# Designing a nanobody against a bacterial BON domain: a residue-by-residue review

## The target and its binding site

The target is a BON domain-containing protein from bacteria, and the sequence used may be one domain of a longer chain. The binder is a nanobody, a single antibody domain that reaches its target mainly through three loops, CDR1, CDR2 and CDR3. Both chains are numbered sequentially from their first residue.

Target sequence: MVVGGAAGGGYYVGKDQRSVGQISDDTAITARINSHYLRDPDIKSRDIDVDTYQGVVTLHGTVPSTQALGRAIAIAKATKGVKQVVSKLSVAPGQ

Starting nanobody: EVQLVESGGGVVQPGGSLRLSCVASRILSDDDPMAWYRQTPGNQRDWLATIVDDSTILYADSVKGRFTVSRDNAKNTVYLQMNSLRPEDTALYYCRDYRYDYWGQGTLVTVSS

Folding the sequences together gives this model.
Amino acid sequence: MVVGGAAGGGYYVGKDQRSVGQISDDTAITARINSHYLRDPDIKSRDIDVDTYQGVVTLHGTVPSTQALGRAIAIAKATKGVKQVVSKLSVAPGQ
Amino acid sequence: EVQLVESGGGVVQPGGSLRLSCVASRILSDDDPMAWYRQTPGNQRDWLATIVDDSTILYADSVKGRFTVSRDNAKNTVYLQMNSLRPEDTALYYCRDYRYDYWGQGTLVTVSS
């Protein structure tokens, strides 16, 4: 639901333009990624937040090493339905 | 309890190929994540690849394009096909059962001329 369509600017309220089917698909992608992280003994799934919008996955949180970072991204990229992965993960050694 | 037995290691020349097998003592299903690692003396085990489910196989950049993982659940076996082998691939190769977090004992691969 977009309020106004003013030339050059538009409104910044309510940017979710997905259909119910797209929201359902994105929710399923998030669940699959979280399931993969839960199964990986070296990834602390609780430290990663997964957000999916129109097949674009954004990863937030921390991982303990660059190897874990690469693996978390690789898992998300390989997950069914994922079109793109944007990593906002930081490496926090010693976790 | 759960046992994993790797085999197929050996001595091969650079550019050669080997297929490793990992046989599990339990029934494997399509959604049992299994992984391959390798270790050189004095170093930690390096992750190489994970077969997560039927449609999802993940590879480390160092082996992408050269190594392929597959599984045959009728034989409770996961395979690592290793092509275009290089001297730096010399290592002890392990499989890992992610569901129960067990390791095999390893199979040695030596790549030398």

Everything below is computed: a structure prediction model supplied the poses and its interface score decided each outcome, with no laboratory measurement behind either.

The site combines three kinds of surface. Helical target residues Arg32, Ser35, His36, Arg39 and Arg71 offer a polar, largely positive face. Target residues Ala74, Ile75 and Ala78 form a small greasy patch. The target loop Asp40, Pro41 and Asp42 adds negative charge around a proline.

In the starting model, binder Pro33 in CDR1 rested against target Arg39, while framework Trp47 covered target Arg71. Binder Leu58 in CDR2 sat on target Ile75. In CDR3, binder Arg96 lay against target Pro41 and formed a salt bridge with target Asp42, and binder Tyr98 covered target Asp40 and Pro41. This starting nanobody was the first reference.

## CDR2 and CDR3 around the target's His36 and Arg39

The first design made two changes, Val52Tyr in CDR2 and Tyr98Arg in CDR3. It was predicted to bind more weakly than the reference, which stayed in place. Binder Val52 had only grazed target His36 and Arg39, whereas Tyr98 had covered target Asp40 and Pro41. Neither new side chain was placed reliably, so the model does not show what replaced those contacts. The two changes were made together, and the loss cannot be assigned to either.

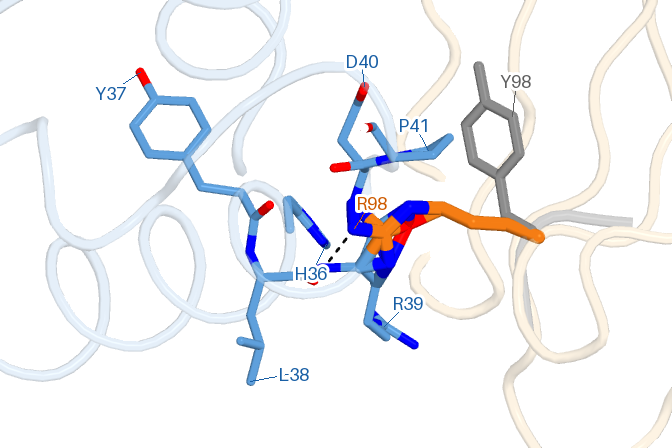
Close-up of Tyr98Arg, with the old side chain gray, the new one orange and target residues His36, Tyr37, Leu38, Arg39, Asp40 and Pro41 blue. Here and below, any dashes link polar atoms that lie close in one sampled model; the text goes by what most predictions agree on, which may be fewer bonds.

The next design paired Val52Asp with Thr56Leu, both in CDR2. Its predicted affinity rose by a large margin, and it became the new reference, carrying both changes forward. Binder residue 52, formerly at the edge of contact, now had a hydrogen bond to target His36 and a salt bridge with target Arg39. Residue 56 went from a glancing touch on His36 to resting against His36 and Ala78. A likely reason is that a negative charge suits Arg39 while a greasy side chain suits Ala78, though the pair does not reveal each change's share.

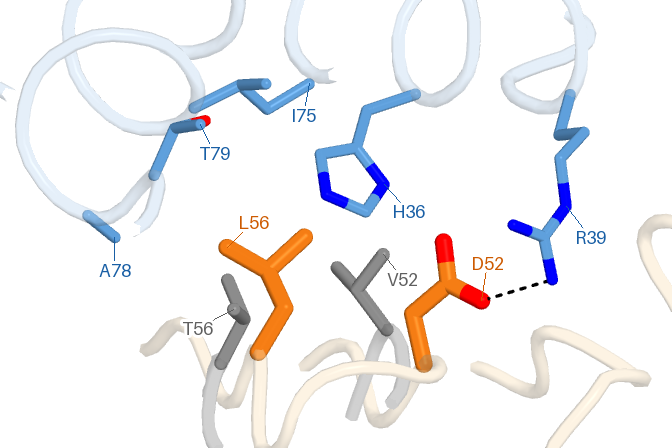
Close-up of Thr56Leu and Val52Asp beside target residues His36, Arg39, Ile75, Ala78 and Thr79.

Two changes to tyrosine followed: Asp53Tyr in CDR2 and Arg96Tyr in CDR3. By the model, this design was far less likely to bind, and the reference was kept. In the reference, binder Asp53 had a salt bridge with target Arg39, and binder Arg96 had one with target Asp42 as well as contact with Pro41. The model could not settle either tyrosine at the interface. Both changes removed a charge that had an opposite partner, but this design alone could not say which removal mattered.

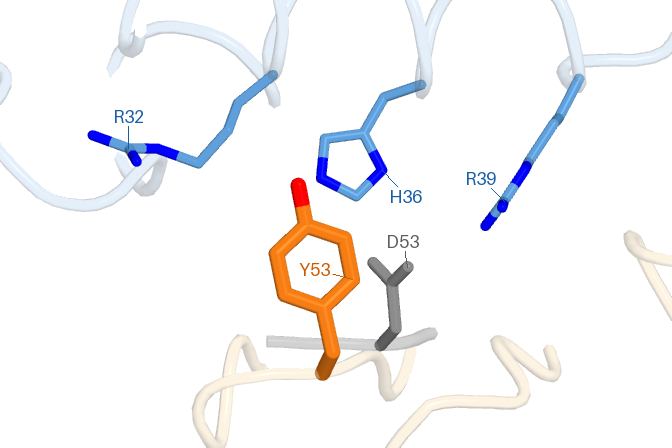
Close-up of Asp53Tyr with target residues Arg32, His36 and Arg39.

Another design combined Leu56Ile in CDR2 with Asp101Asn in CDR3. It was expected to reduce affinity, so the reference did not move. Binder Ile56 still rested on target His36 and Ala78, just as Leu56 had, and residue 101 still only brushed Pro41. The visible difference was elsewhere: binder Asp52 lost its hydrogen bond to target His36. That may have contributed, but the contacts do not separate the two changes.

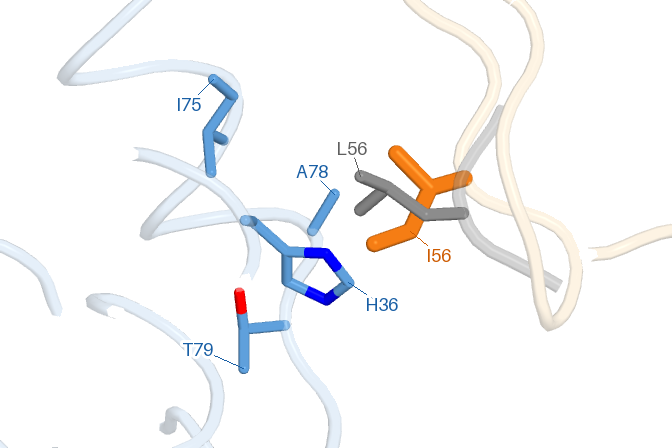
Close-up of Leu56Ile with target residues His36, Ile75, Ala78 and Thr79.

Asp53Glu was then tried alone, lengthening an acidic CDR2 side chain by one carbon. Predicted affinity was essentially unchanged, and the reference stayed. Binder Glu53 preserved the salt bridge with target Arg39 and also lay against it. At the same time, binder Arg99 came close to Arg39, placing two positive charges near each other. The retained negative charge plausibly explains why so little changed.

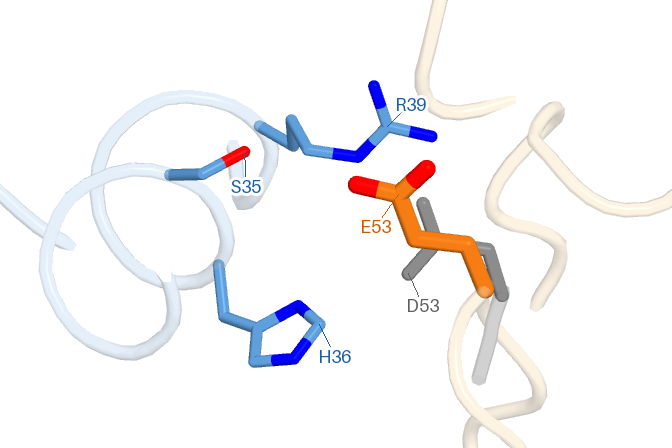
Close-up of Asp53Glu with target residues Ser35, His36 and Arg39.

At position 56, the single change Leu56Ser came next. The model predicted much weaker binding, leaving the reference as it was. Binder Leu56 had covered target His36 and Ala78; the serine design had no dependable placement there. Serine is smaller and polar, so it probably offers too little greasy surface for this spot.

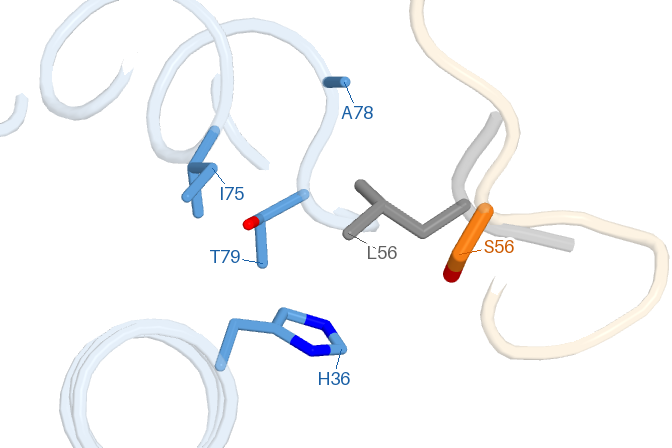
Close-up of Leu56Ser, laid onto the earlier design's pose, with target residues His36, Ile75, Ala78 and Thr79.

## The target's Asp40 to Asp42 loop and the neighbouring helix

Tyr98Trp exchanged one aromatic CDR3 side chain for a larger one. The design was predicted to bind about as well as the reference, which was retained. Binder Trp98 kept the contacts with target Asp40 and Pro41 and extended to Arg71. Meanwhile, binder Asp52 lost its hydrogen bond to target His36. An aromatic side chain seems to be accepted here in either size, with no net benefit from the added bulk.

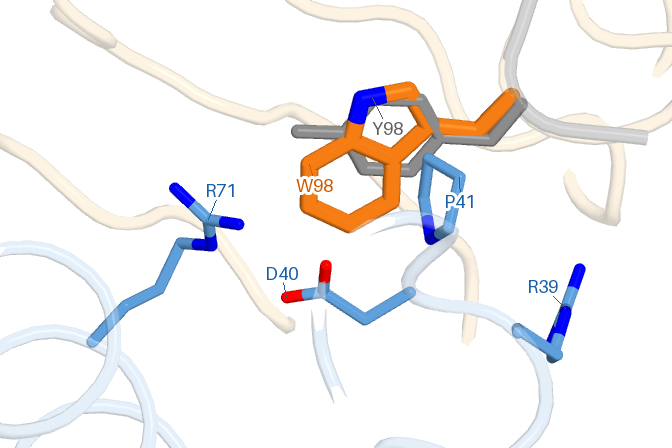
Close-up of Tyr98Trp with target residues Arg39, Asp40, Pro41 and Arg71.

Arg96Met replaced a charged CDR3 side chain with an uncharged, flexible one. This design was much less likely to bind, by the model, and the reference remained. Binder Arg96 had joined contact with target Pro41 to a salt bridge with target Asp42. Methionine cannot form that salt bridge, which is the probable cost, although its own position was not predicted with any certainty.

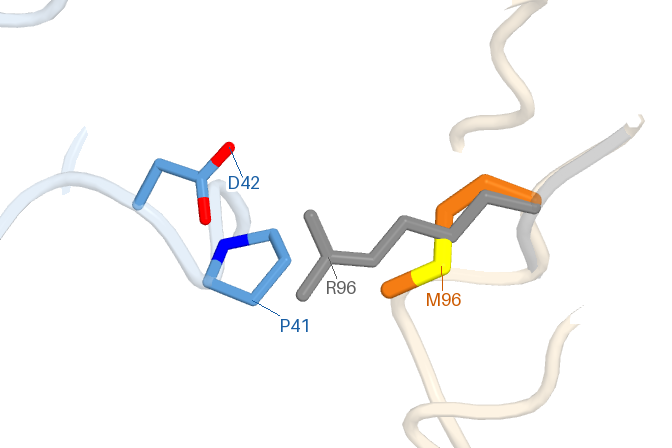
Close-up of Arg96Met, laid onto the earlier design's pose, with target residues Pro41 and Asp42.

Asp52Ile and Leu58Met were introduced together in CDR2. Predicted affinity fell sharply, and neither change was kept. Binder Asp52 had bonded to target His36 and paired with the charge on target Arg39; binder Leu58 had covered target Ala74 and Ile75. The model gave no trustworthy position for either replacement. Isoleucine cannot supply the negative charge that faced Arg39, a plausible source of harm, but the effect of Leu58Met was still mixed in.

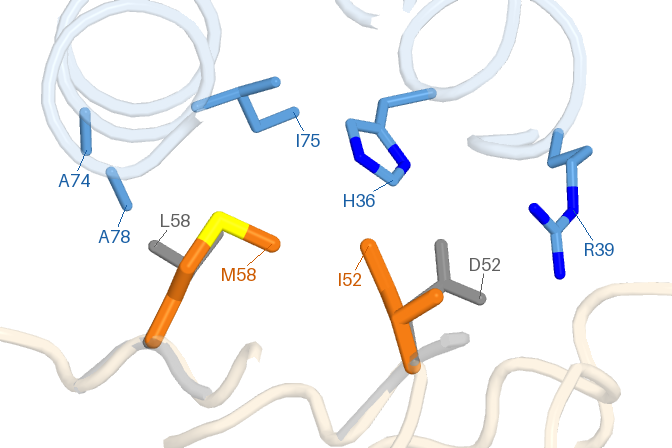
Close-up of Leu58Met and Asp52Ile, laid onto the earlier design's pose, with target residues His36, Arg39, Ala74, Ile75 and Ala78.

Position 96 was revisited with Arg96Trp, a large aromatic in place of the arginine. The design was predicted to bind far more weakly, and the reference held. Tryptophan could in principle cover target Pro41, but it has no positive charge for target Asp42. As with methionine, the new side chain could not be located reliably. Size alone does not appear to compensate for the missing charge.

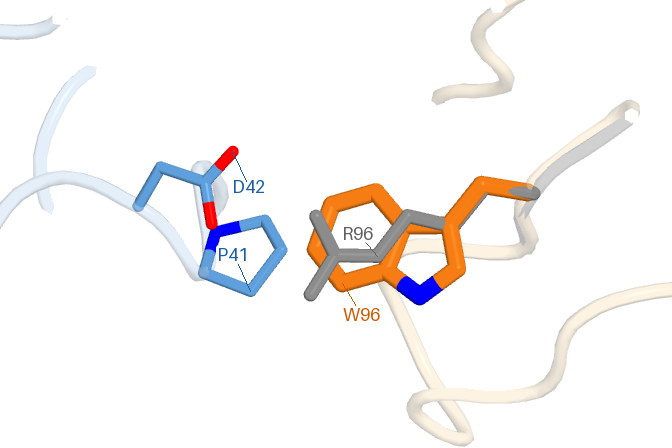
Close-up of Arg96Trp, laid onto the earlier design's pose, with target residues Pro41 and Asp42.

Tyr98Glu put a negative charge at the CDR3 position facing target Asp40 and Pro41. It was expected to reduce affinity severely, and the reference was unchanged. Binder Tyr98 had rested on both target residues, but no firm position emerged for Glu98. The likely problem is an acidic side chain brought towards acidic Asp40, with the aromatic surface lost as well.

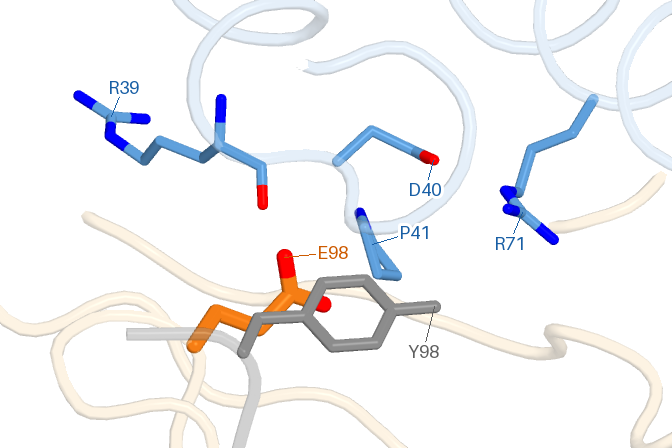
Close-up of Tyr98Glu with target residues Arg39, Asp40, Pro41 and Arg71.

## The greasy patch and the edge of CDR3

Leu58Met was next examined by itself. The design was predicted to bind more weakly, so Leu58 stayed in the reference. Binder Met58 still covered target Ala74 and Ile75 and even reached Ala78, so the contacts do not explain the loss. The earlier pairing with Asp52Ile had fared worse than this single change, against the same reference, which suggests that losing Asp52 added to the damage.

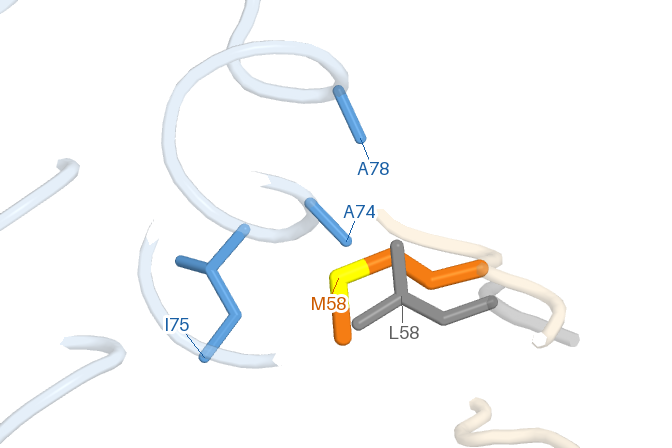
Close-up of Leu58Met with target residues Ala74, Ile75 and Ala78.

Arg99Glu reversed a charge in CDR3. By the model, the result was less likely to bind, and the reference was left alone. Neither binder Arg99 nor its glutamate replacement made a stable contact with the target. Nothing in the predicted interface accounts for the drop, and it would be unsafe to read a specific charge pairing into it.

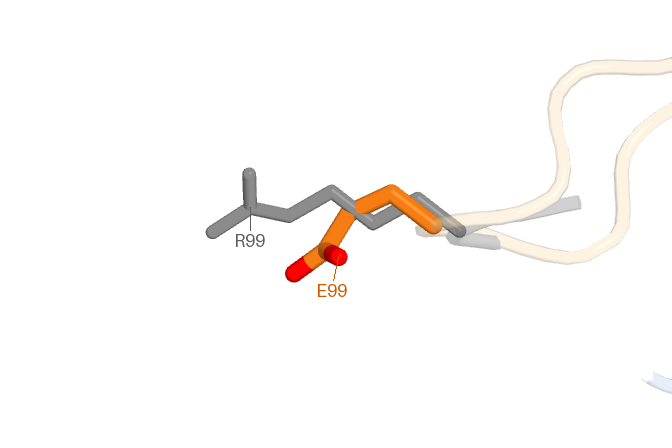
Close-up of Arg99Glu, where no target residue is close enough to be drawn.

Leu58Pro placed a compact ring at the CDR2 position over the greasy patch. Predicted affinity barely moved, and the reference was retained. Binder Pro58 covered target Ala74, Ile75 and Ala78. Nearby, framework Asp46 gained a hydrogen bond to target Gln67, and framework Trp47 gained contact with Ala74. These additions brought no clear predicted gain, another sign that more contacts need not mean a better design.

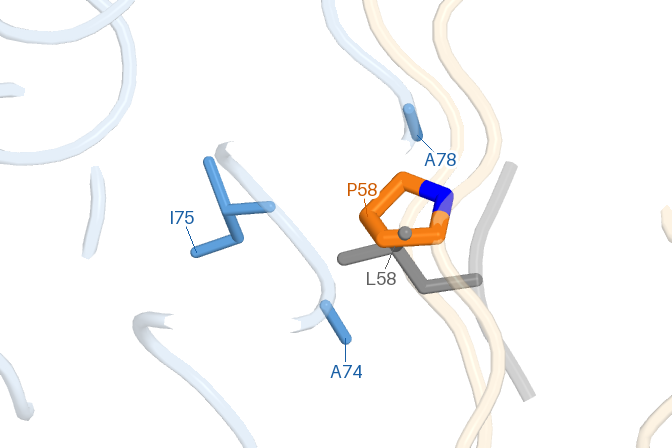
Close-up of Leu58Pro with target residues Ala74, Ile75 and Ala78.

## CDR1 and CDR2 across the target's helices

Asp53Tyr returned, this time as a single change. The design was predicted to bind more tightly, and it became the new reference with Tyr53 in place. Binder residue 53 exchanged its salt bridge with target Arg39 for a hydrogen bond to target Ser35 and broad contact with Ser35, His36 and Arg39. Binder Asp31 gained a salt bridge with Arg39, Asp52 now rested against Arg39, and Tyr98 gained a hydrogen bond to target Arg71. The larger aromatic surface probably helped, with other acids still serving Arg39. Because the earlier tyrosine pair had the same starting point, its large loss now points to Arg96Tyr.

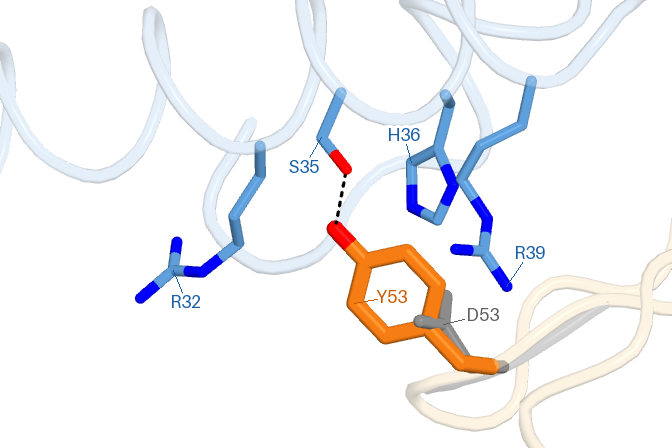
Close-up of Asp53Tyr with target residues Arg32, Ser35, His36 and Arg39.

Asp31Phe in CDR1 and Leu58Met in CDR2 were then combined. Predicted affinity dropped heavily, and the reference kept Asp31 and Leu58. Binder residue 31 retained its backbone hydrogen bond to target Arg39 but lost the side-chain salt bridge. Met58 covered target Ala74 and Ile75. Elsewhere, Asp52 no longer rested on Arg39, Tyr53 lost contact with Ser35, and Tyr98 lost its hydrogen bond to Arg71. Removing the acid at 31 may have hurt, but Leu58Met had already been unfavorable alone, so the blame remains shared.

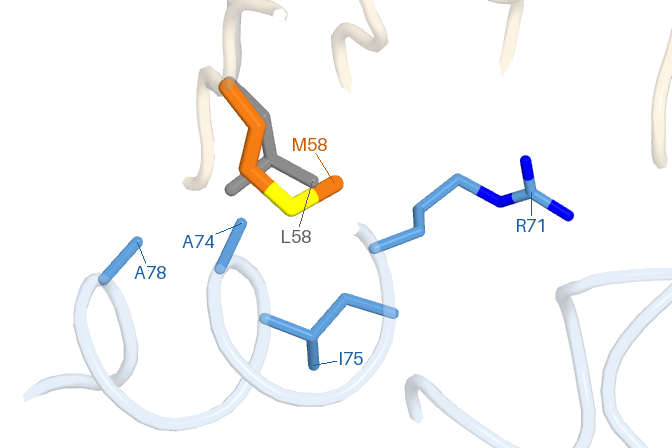
Close-up of Leu58Met with target residues Arg71, Ala74, Ile75 and Ala78.

Leu58Ile reshaped the same greasy CDR2 side chain without changing its size. This design was expected to enhance affinity, and Ile58 entered the reference. Where binder Leu58 had rested on target Ile75, Ile58 covered Arg71, Ala74 and Ile75. The hydrogen bond between binder Tyr98 and target Arg71 disappeared. The wider greasy contact may outweigh that loss, but methionine's poor result shows that coverage alone does not decide the outcome here.

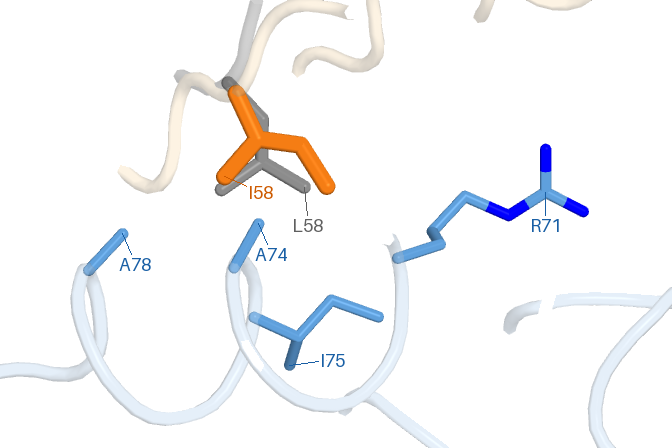
Close-up of Leu58Ile with target residues Arg71, Ala74, Ile75 and Ala78.

## The complete interface

The Leu58Ile design was the best overall. It differed from the starting nanobody by Val52Asp, Asp53Tyr, Thr56Leu and Leu58Ile, all in CDR2, and was predicted to bind far more tightly.

Final nanobody: EVQLVESGGGVVQPGGSLRLSCVASRILSDDDPMAWYRQTPGNQRDWLATIDYDSLIIYADSVKGRFTVSRDNAKNTVYLQMNSLRPEDTALYYCRDYRYDYWGQGTLVTVSS

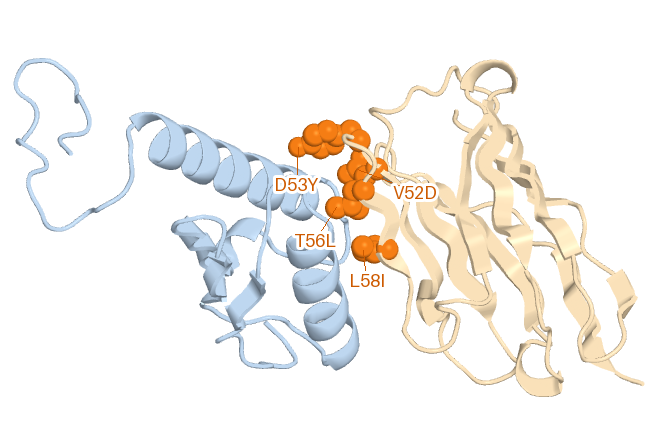
The whole final complex, with the target pale blue, the binder pale orange and the side chains that differ from the start shown as orange spheres.

## What this target wants from a binder

The predictions favor acidic side chains around target Arg39. Binder Asp52 formed a salt bridge with it and a hydrogen bond to His36, and replacing Asp52 with isoleucine coincided with a severe loss in a paired design. Asp31 also appears useful, though its only test was paired. Position 53 need not be acidic: aspartate and glutamate were about equal, and tyrosine did better while neighbouring acids remained.

Over the greasy patch, position 56 favored leucine. Serine was strongly unfavorable, while isoleucine was only tested alongside another change. At position 58, isoleucine did best, leucine and proline were similar, and methionine was worse alone. Shape seems to matter there, but the contacts do not fully explain the ranking.

For the target's acidic loop, the clearest preference is to keep Arg96, opposite Asp42. Methionine and tryptophan each brought a large predicted loss, and the tyrosine result agrees. Position 98 favored an aromatic: tyrosine and tryptophan were nearly equal, glutamate was strongly unfavorable, and arginine fared poorly in a pair. Arg99 is also best left alone, for reasons the model does not reveal.

The broad advice is to match charge at Arg39 and Asp42, keep greasy side chains over Ala74, Ile75 and Ala78, and cover Asp40 and Pro41 with an aromatic. Avoid trading away a charged partner merely for bulk, and avoid judging a change by how much surface it touches. These are preferences of a model, and whether any of these designs binds remains unknown.